A binder for this site on the PerC family transcriptional regulator from Kluyvera faced a mixed chemical problem. The mostly helical surface offered a strip of nonpolar side chains, interrupted and bordered by polar and charged groups that would be costly to bury without a partner.

Target sequence: MSAEINALIVLAQLNETKGFYRRALRLWREISTHFDADKAQCRLASEKIDNCSLHLRIKSPHDAPAGNDKKQHVERDKLKIQQLLKQGYSIKEVQHMTGRSSAFIYKYNPRSKPIH

Starting binder, a 70-residue minibinder: SESEEEAEEEDDEDAFSEATFAILRAFLRQISILSRYIEATGGSDDDAKRLLALYQAAFYSLVPYVMASQ

Computed backbone of the complex, before any changes:
Amino acid sequence: MSAEINALIVLAQLNETKGFYRRALRLWREISTHFDADKAQCRLASEKIDNCSLHLRIKSPHDAPAGNDKKQHVERDKLKIQQLLKQGYSIKEVQHMTGRSSAFIYKYNPRSKPIH
Amino acid sequence: SESEEEAEEEDDEDAFSEATFAILRAFLRQISILSRYIEATGGSDDDAKRLLALYQAAFYSLVPYVMASQ
């Protein structure tokens, strides 16, 4: 009933406040599909699902909603990383400028090992 | 290849956070069970209503504790 929905909402907001966006996203999805959720609660949950998904895309791309956006982001970031590294920026500077992990940046580093 | 080389190396969760979440989920389960029972019985069981209120109070009393634990 509404008692469970109210508790779920509080729990989802708590996890968002603590930065646990994956857990919060699961809770908002649980609310949006809940038998007892009314139209306003479903609308709120949908808005929060979008917000949590955005946070997850920034923090961890593999947890973001999949699709063409993910492939476009990879290709765009690959080209930007290659440009920045060719311009002489360090790995740490490129991490700051692109928001990508060092592992991702090393994968697309144009300064591959030279021929010995 | 499109391998996910940045595997989840961030340890954002700790044992306290997981345990607190599990406790809150347990209270939620009881709230759900009691709510369905009360609805199925037409609200005729006053003891069940009181118990639901107690579980709700316990659940909401934990929220400030968890929030203060930053």

All structures and effects described here were computed, and none was confirmed by experiment.

The nonpolar strip comprised target A3, A7, L8, V10, L11, L14, F20 and L27, with E4, K18, R23 and E30 nearby. The starting binder covered it with two helices, the first contributing F21, L24, L28 and I31, and the second F59, Y60, V66 and M67. Each candidate carried one mutation and was compared with the parent sequence, the best design up to that point.

The first candidate carried Y60R. In the binder's second helix, Y60 had packed against target A7 and V10 and hydrogen-bonded to the backbone of that alanine. The mutation was predicted to diminish binding severely. No reliable bound arrangement emerged, probably because a flexible, charged arginine could not replace an aromatic ring on this nonpolar patch.

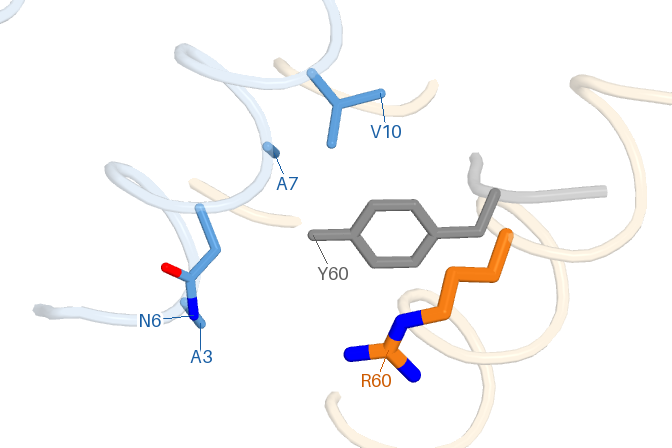
Y60R overlaid on the parent pose near target A3, N6, A7 and V10, with the old side chain in gray, the new one in orange and target residues in blue. Throughout, dashed lines are the polar contacts of just the one model drawn; the text goes by what most predictions agree on, which may be fewer bonds.

S32A removed a hydroxyl from the first helix, where the serine had both touched and hydrogen-bonded to target E4. This candidate came out ahead in the prediction and became the parent sequence. The alanine still rested against E4, while the pose shifted and binder Y60 lost its packing on target A7. Alanine's greater helix propensity, or the adjusted fit, may have outweighed the lost hydrogen bond.

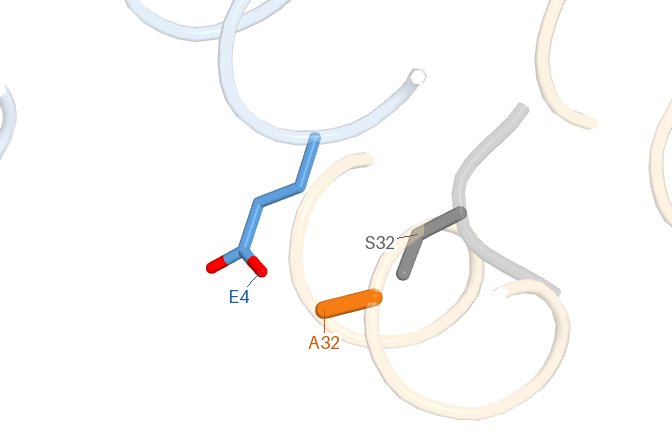
S32A beside target E4.

D12G altered a residue in the binder's acidic N-terminal loop that had only grazed target F20. It was predicted to be harmless but no help, and was not kept. The glycine made no lasting contact, suggesting that the aspartate had contributed little.

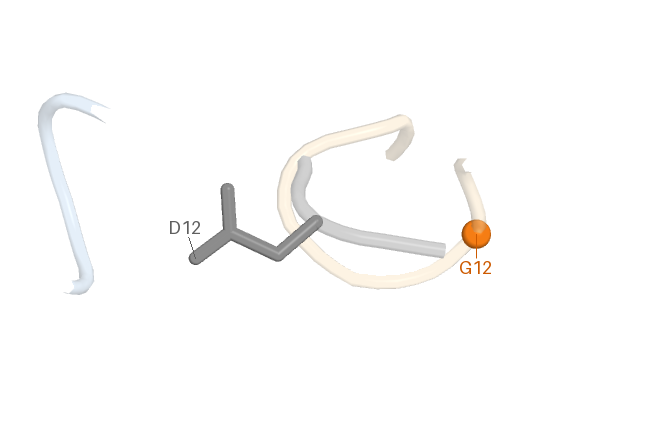
D12G, with the parent binder overlaid on the new pose and no target residue close enough to draw.

D11E lengthened the neighboring loop aspartate, which had lain against target R22 and formed a salt bridge with it. The calculation was essentially indifferent, so the parent sequence stood. Although it retained the charge, the glutamate had no persistent partner. An exposed ion pair on a mobile loop may have been worth little, since water competes for both charges.

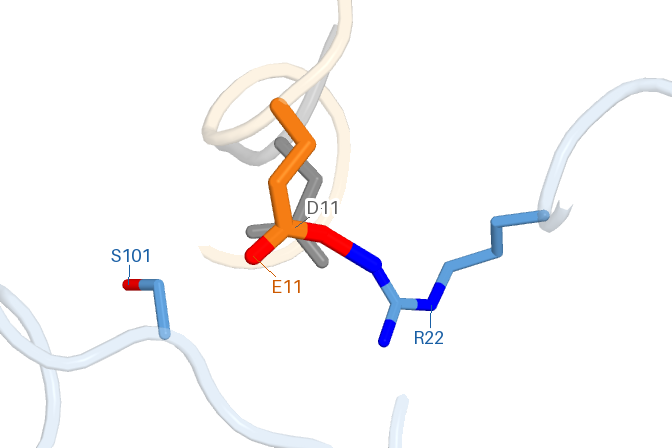
D11E near target R22 and S101, with the parent binder overlaid on the new pose.

D11G removed that same R22-pairing side chain altogether. Predicted binding again stayed about level, and the aspartate was retained. The glycine had no steady contact, while binder D12 gained a salt bridge to target K59. Together, the two substitutions implied that the bridge to R22 was dispensable.

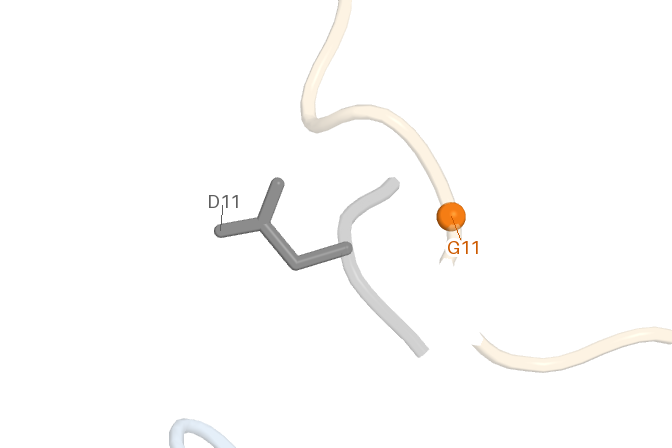
D11G, with the parent binder overlaid on the new pose and no target residue within drawing range.

A7V enlarged the binder's own A7, a loop residue with no stable hold on the target. It proved neutral in the prediction and was set aside. Valine was equally unengaged, so its extra nonpolar surface apparently had nothing to cover.

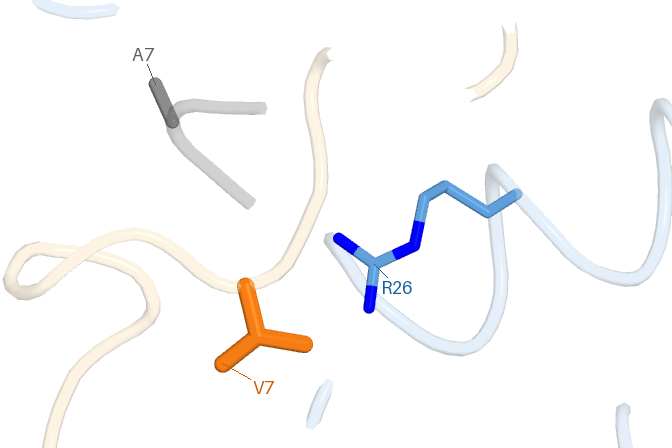
A7V near target R26, with the parent binder overlaid on the new pose.

L28V shortened a first-helix side chain that had packed against target A7 and L8. The mutation was predicted to boost binding and joined S32A in the parent sequence. Valine reached the same two residues, so the contacts alone did not explain the gain. A more compact nonpolar group may have let the helices sit together more comfortably.

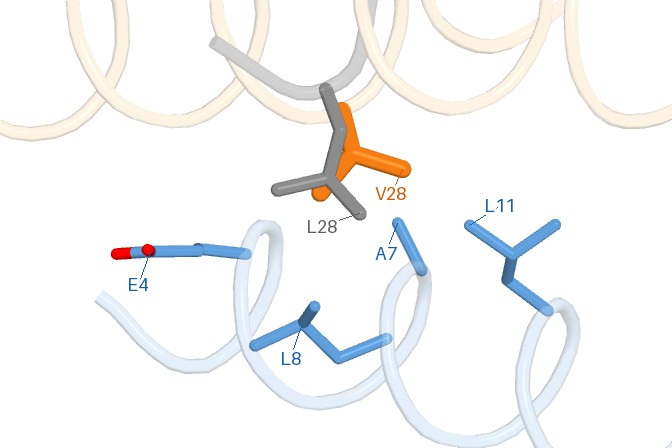
L28V among target E4, A7, L8 and L11.

A7E placed a negative charge at the binder loop position where alanine had lacked a regular partner. The calculation showed no appreciable preference, and the mutation was not adopted. The glutamate found no steady contact either. Elsewhere, binder E9 gained a backbone hydrogen bond with target R22, and binder S17 a hydrogen bond to target R23, without evident benefit.

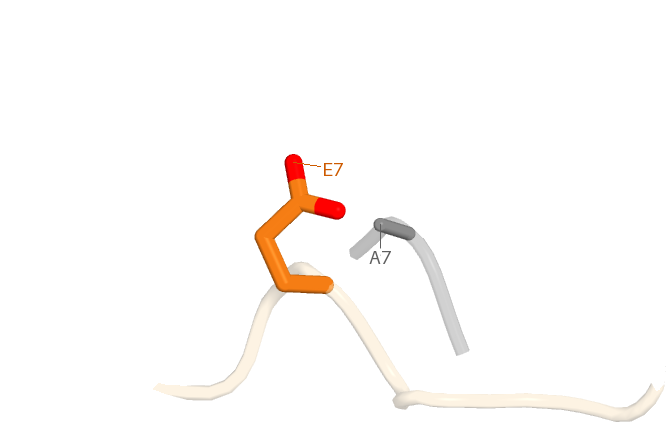
A7E in the binder, with no target residue near enough to be shown.

V28H replaced the valine lying against target A7 and L8 with an imidazole side chain. This candidate came out behind in the prediction and was dropped. Histidine touched both residues, but its larger, polar ring was probably a poorer match for their hydrocarbon surface.

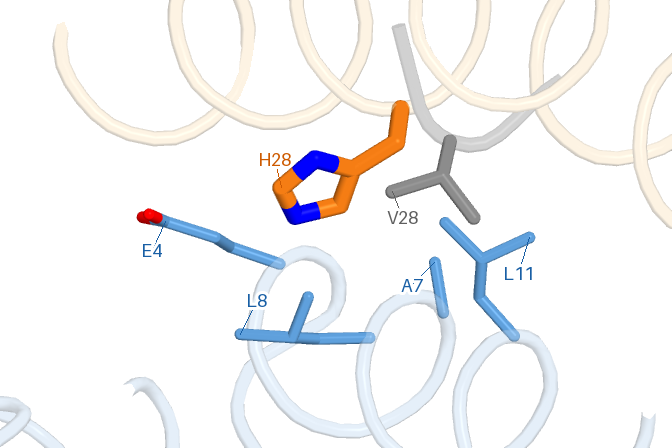
V28H among target E4, A7, L8 and L11.

V66A trimmed a second-helix residue that had packed on target L14 and made a backbone hydrogen bond with target K18. It was predicted to be harmless, though without advantage, and valine stayed. Alanine preserved both interactions, which suggested that the main chain and a small nonpolar group sufficed here.

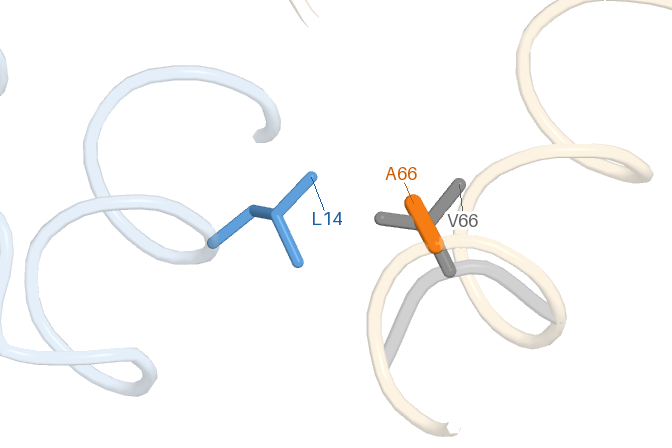
V66A beside target L14, with the parent binder overlaid on the new pose.

L24Q introduced an amide in the first helix, where leucine had rested on target L11. The calculation disfavored it, and leucine was retained. Glutamine still touched L11, and hydrogen bonds appeared from binder S17 to target R23 and from binder Y60 to target N6. However, binder F59 lost its packing on target V10, and binder M67 and S69 lost their backbone hydrogen bonds with target K18. A polar group in the nonpolar center seemed to have unsettled the second helix as well.

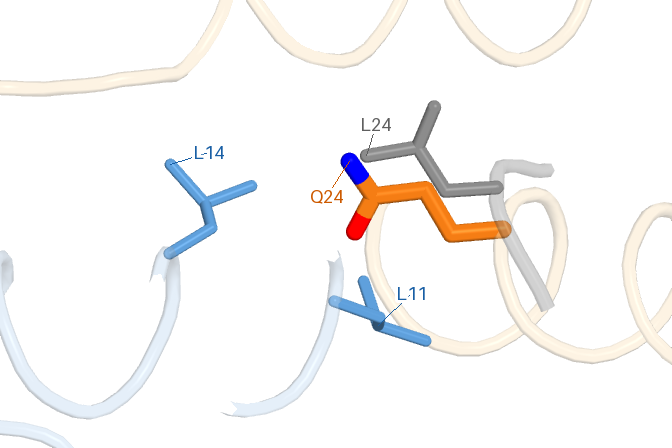
L24Q near target L11 and L14.

E18H exchanged an acid in the first helix for histidine. The glutamate had formed a salt bridge with target R23 in the starting design, but barely reached it in the parent sequence. The mutation was predicted to be helpful and was carried forward with S32A and L28V. Histidine also only brushed R23, while binder F21 gained packing on target L14 and F20 and gave up target L27. The benefit may therefore have been indirect, arising from a reseating of this phenylalanine.

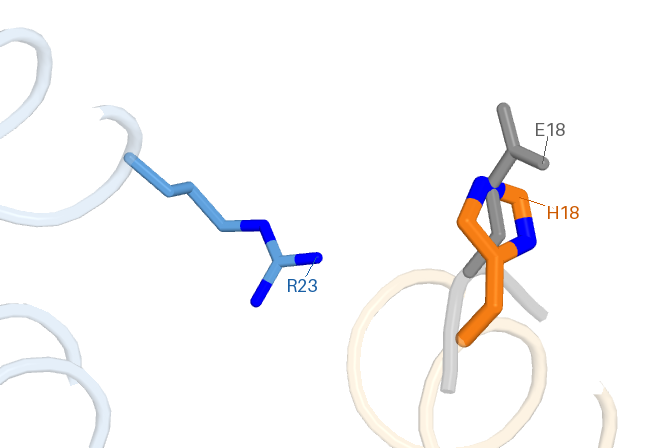
E18H beside target R23.

A7E was then tested in the updated parent sequence, whose loop alanine still had no consistent target contact. Once more, predicted binding hardly moved, and the mutation was left out. The glutamate remained unpaired, presumably exposed to solvent.

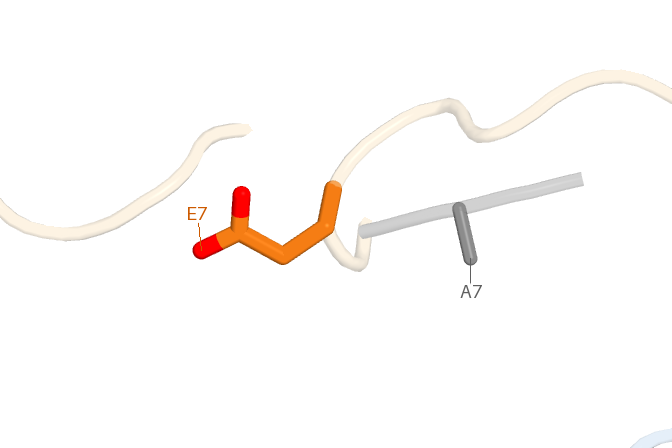
A7E, with the updated parent binder overlaid on the new pose and no target residue close enough to draw.

F21M replaced a first-helix ring that had been surrounded by target L11, L14, N15, K18, F20 and R23. The candidate came out roughly even in the prediction, so phenylalanine remained. Methionine kept L14, N15, F20 and R23 but not L11 or K18, and binder S17 gained packing on target F20. A large, pliable nonpolar side chain could apparently stand in for the aromatic ring.

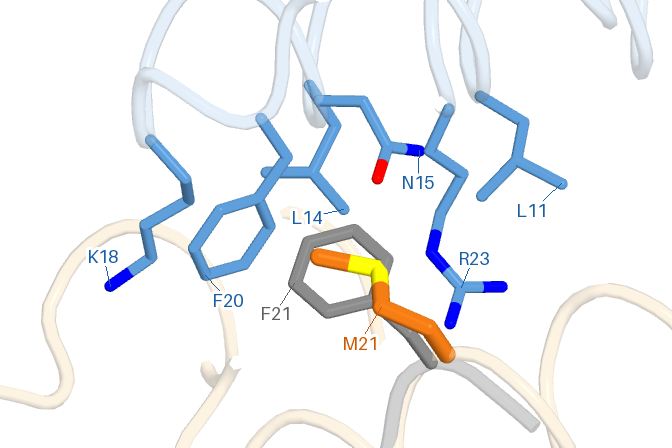
F21M among target L11, L14, N15, K18, F20 and R23.

V28E put a carboxylate in place of the valine that contacted target A7 and L8. It was predicted to be very harmful and was discarded. The calculation could not place the binder with confidence. Burying a charge on this nonpolar surface was the likely cost, perhaps compounded by repulsion from target E4.

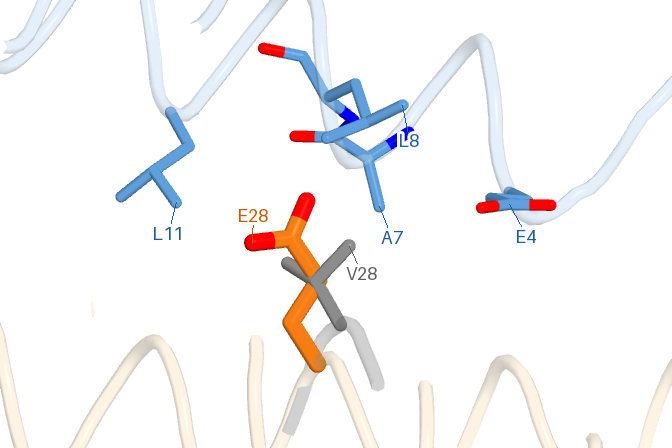
V28E overlaid on the parent pose near target E4, A7, L8 and L11.

V28I added one methylene group to the same valine, which sat against target A7 and L8. This mutation was disfavored by the calculation and was not kept. Isoleucine retained both contacts and also reached target L11. Binder S17 gained packing on target F20, but binder F21 lost its packing on target L14 and F20. As with leucine, extra bulk may have hindered the seating of the helix, even though the side chain was nonpolar.

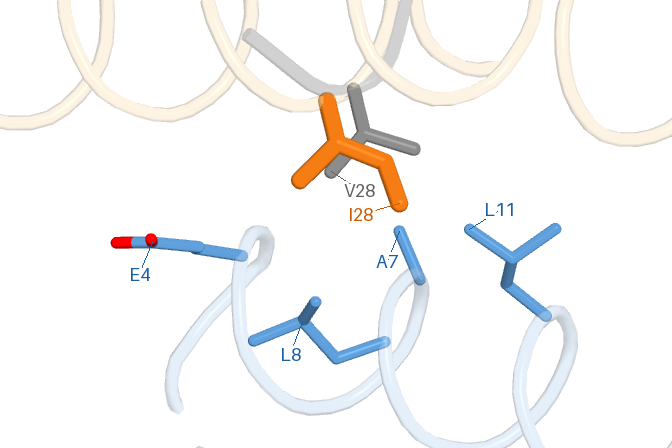
V28I among target E4, A7, L8 and L11.

The best design overall combined E18H, L28V and S32A. It came out far ahead of the starting binder in the prediction, with a confidently modelled interface.

Final binder: SESEEEAEEEDDEDAFSHATFAILRAFVRQIAILSRYIEATGGSDDDAKRLLALYQAAFYSLVPYVMASQ

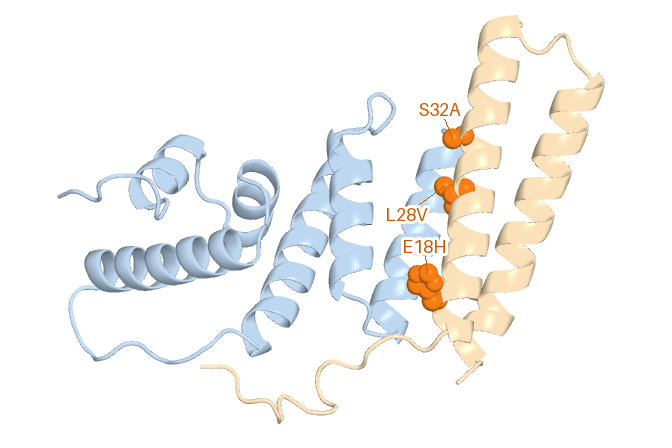
The final complex, with the target in pale blue, the binder in pale orange and the side chains that differ from the start as orange spheres.

Taken together, the predictions favored a closely fitted nonpolar face on the binder. Position 28, against target A7 and L8, called for compact valine: leucine, isoleucine and histidine were inferior, and glutamate much more so. Position 24 preferred leucine to glutamine over target L11, and position 60 strongly preferred tyrosine to arginine beside target A7 and V10. Position 21 accepted either phenylalanine or methionine near target L14 and F20, and position 66 either valine or alanine. At the margins, alanine at 32 and histidine at 18 were favored over residues that could pair with target E4 and R23.

The modelled interface also included binder I31, F59, V63 and M67 along the nonpolar strip, salt bridges from binder E13 and R25 to target R23 and E30, and backbone hydrogen bonds with target K18, although these binder positions other than 66 were not varied. Mutations at binder loop positions 7, 11 and 12 made little difference. What the predictions argued against was charge or polarity within the nonpolar center, and bulk beyond valine at position 28.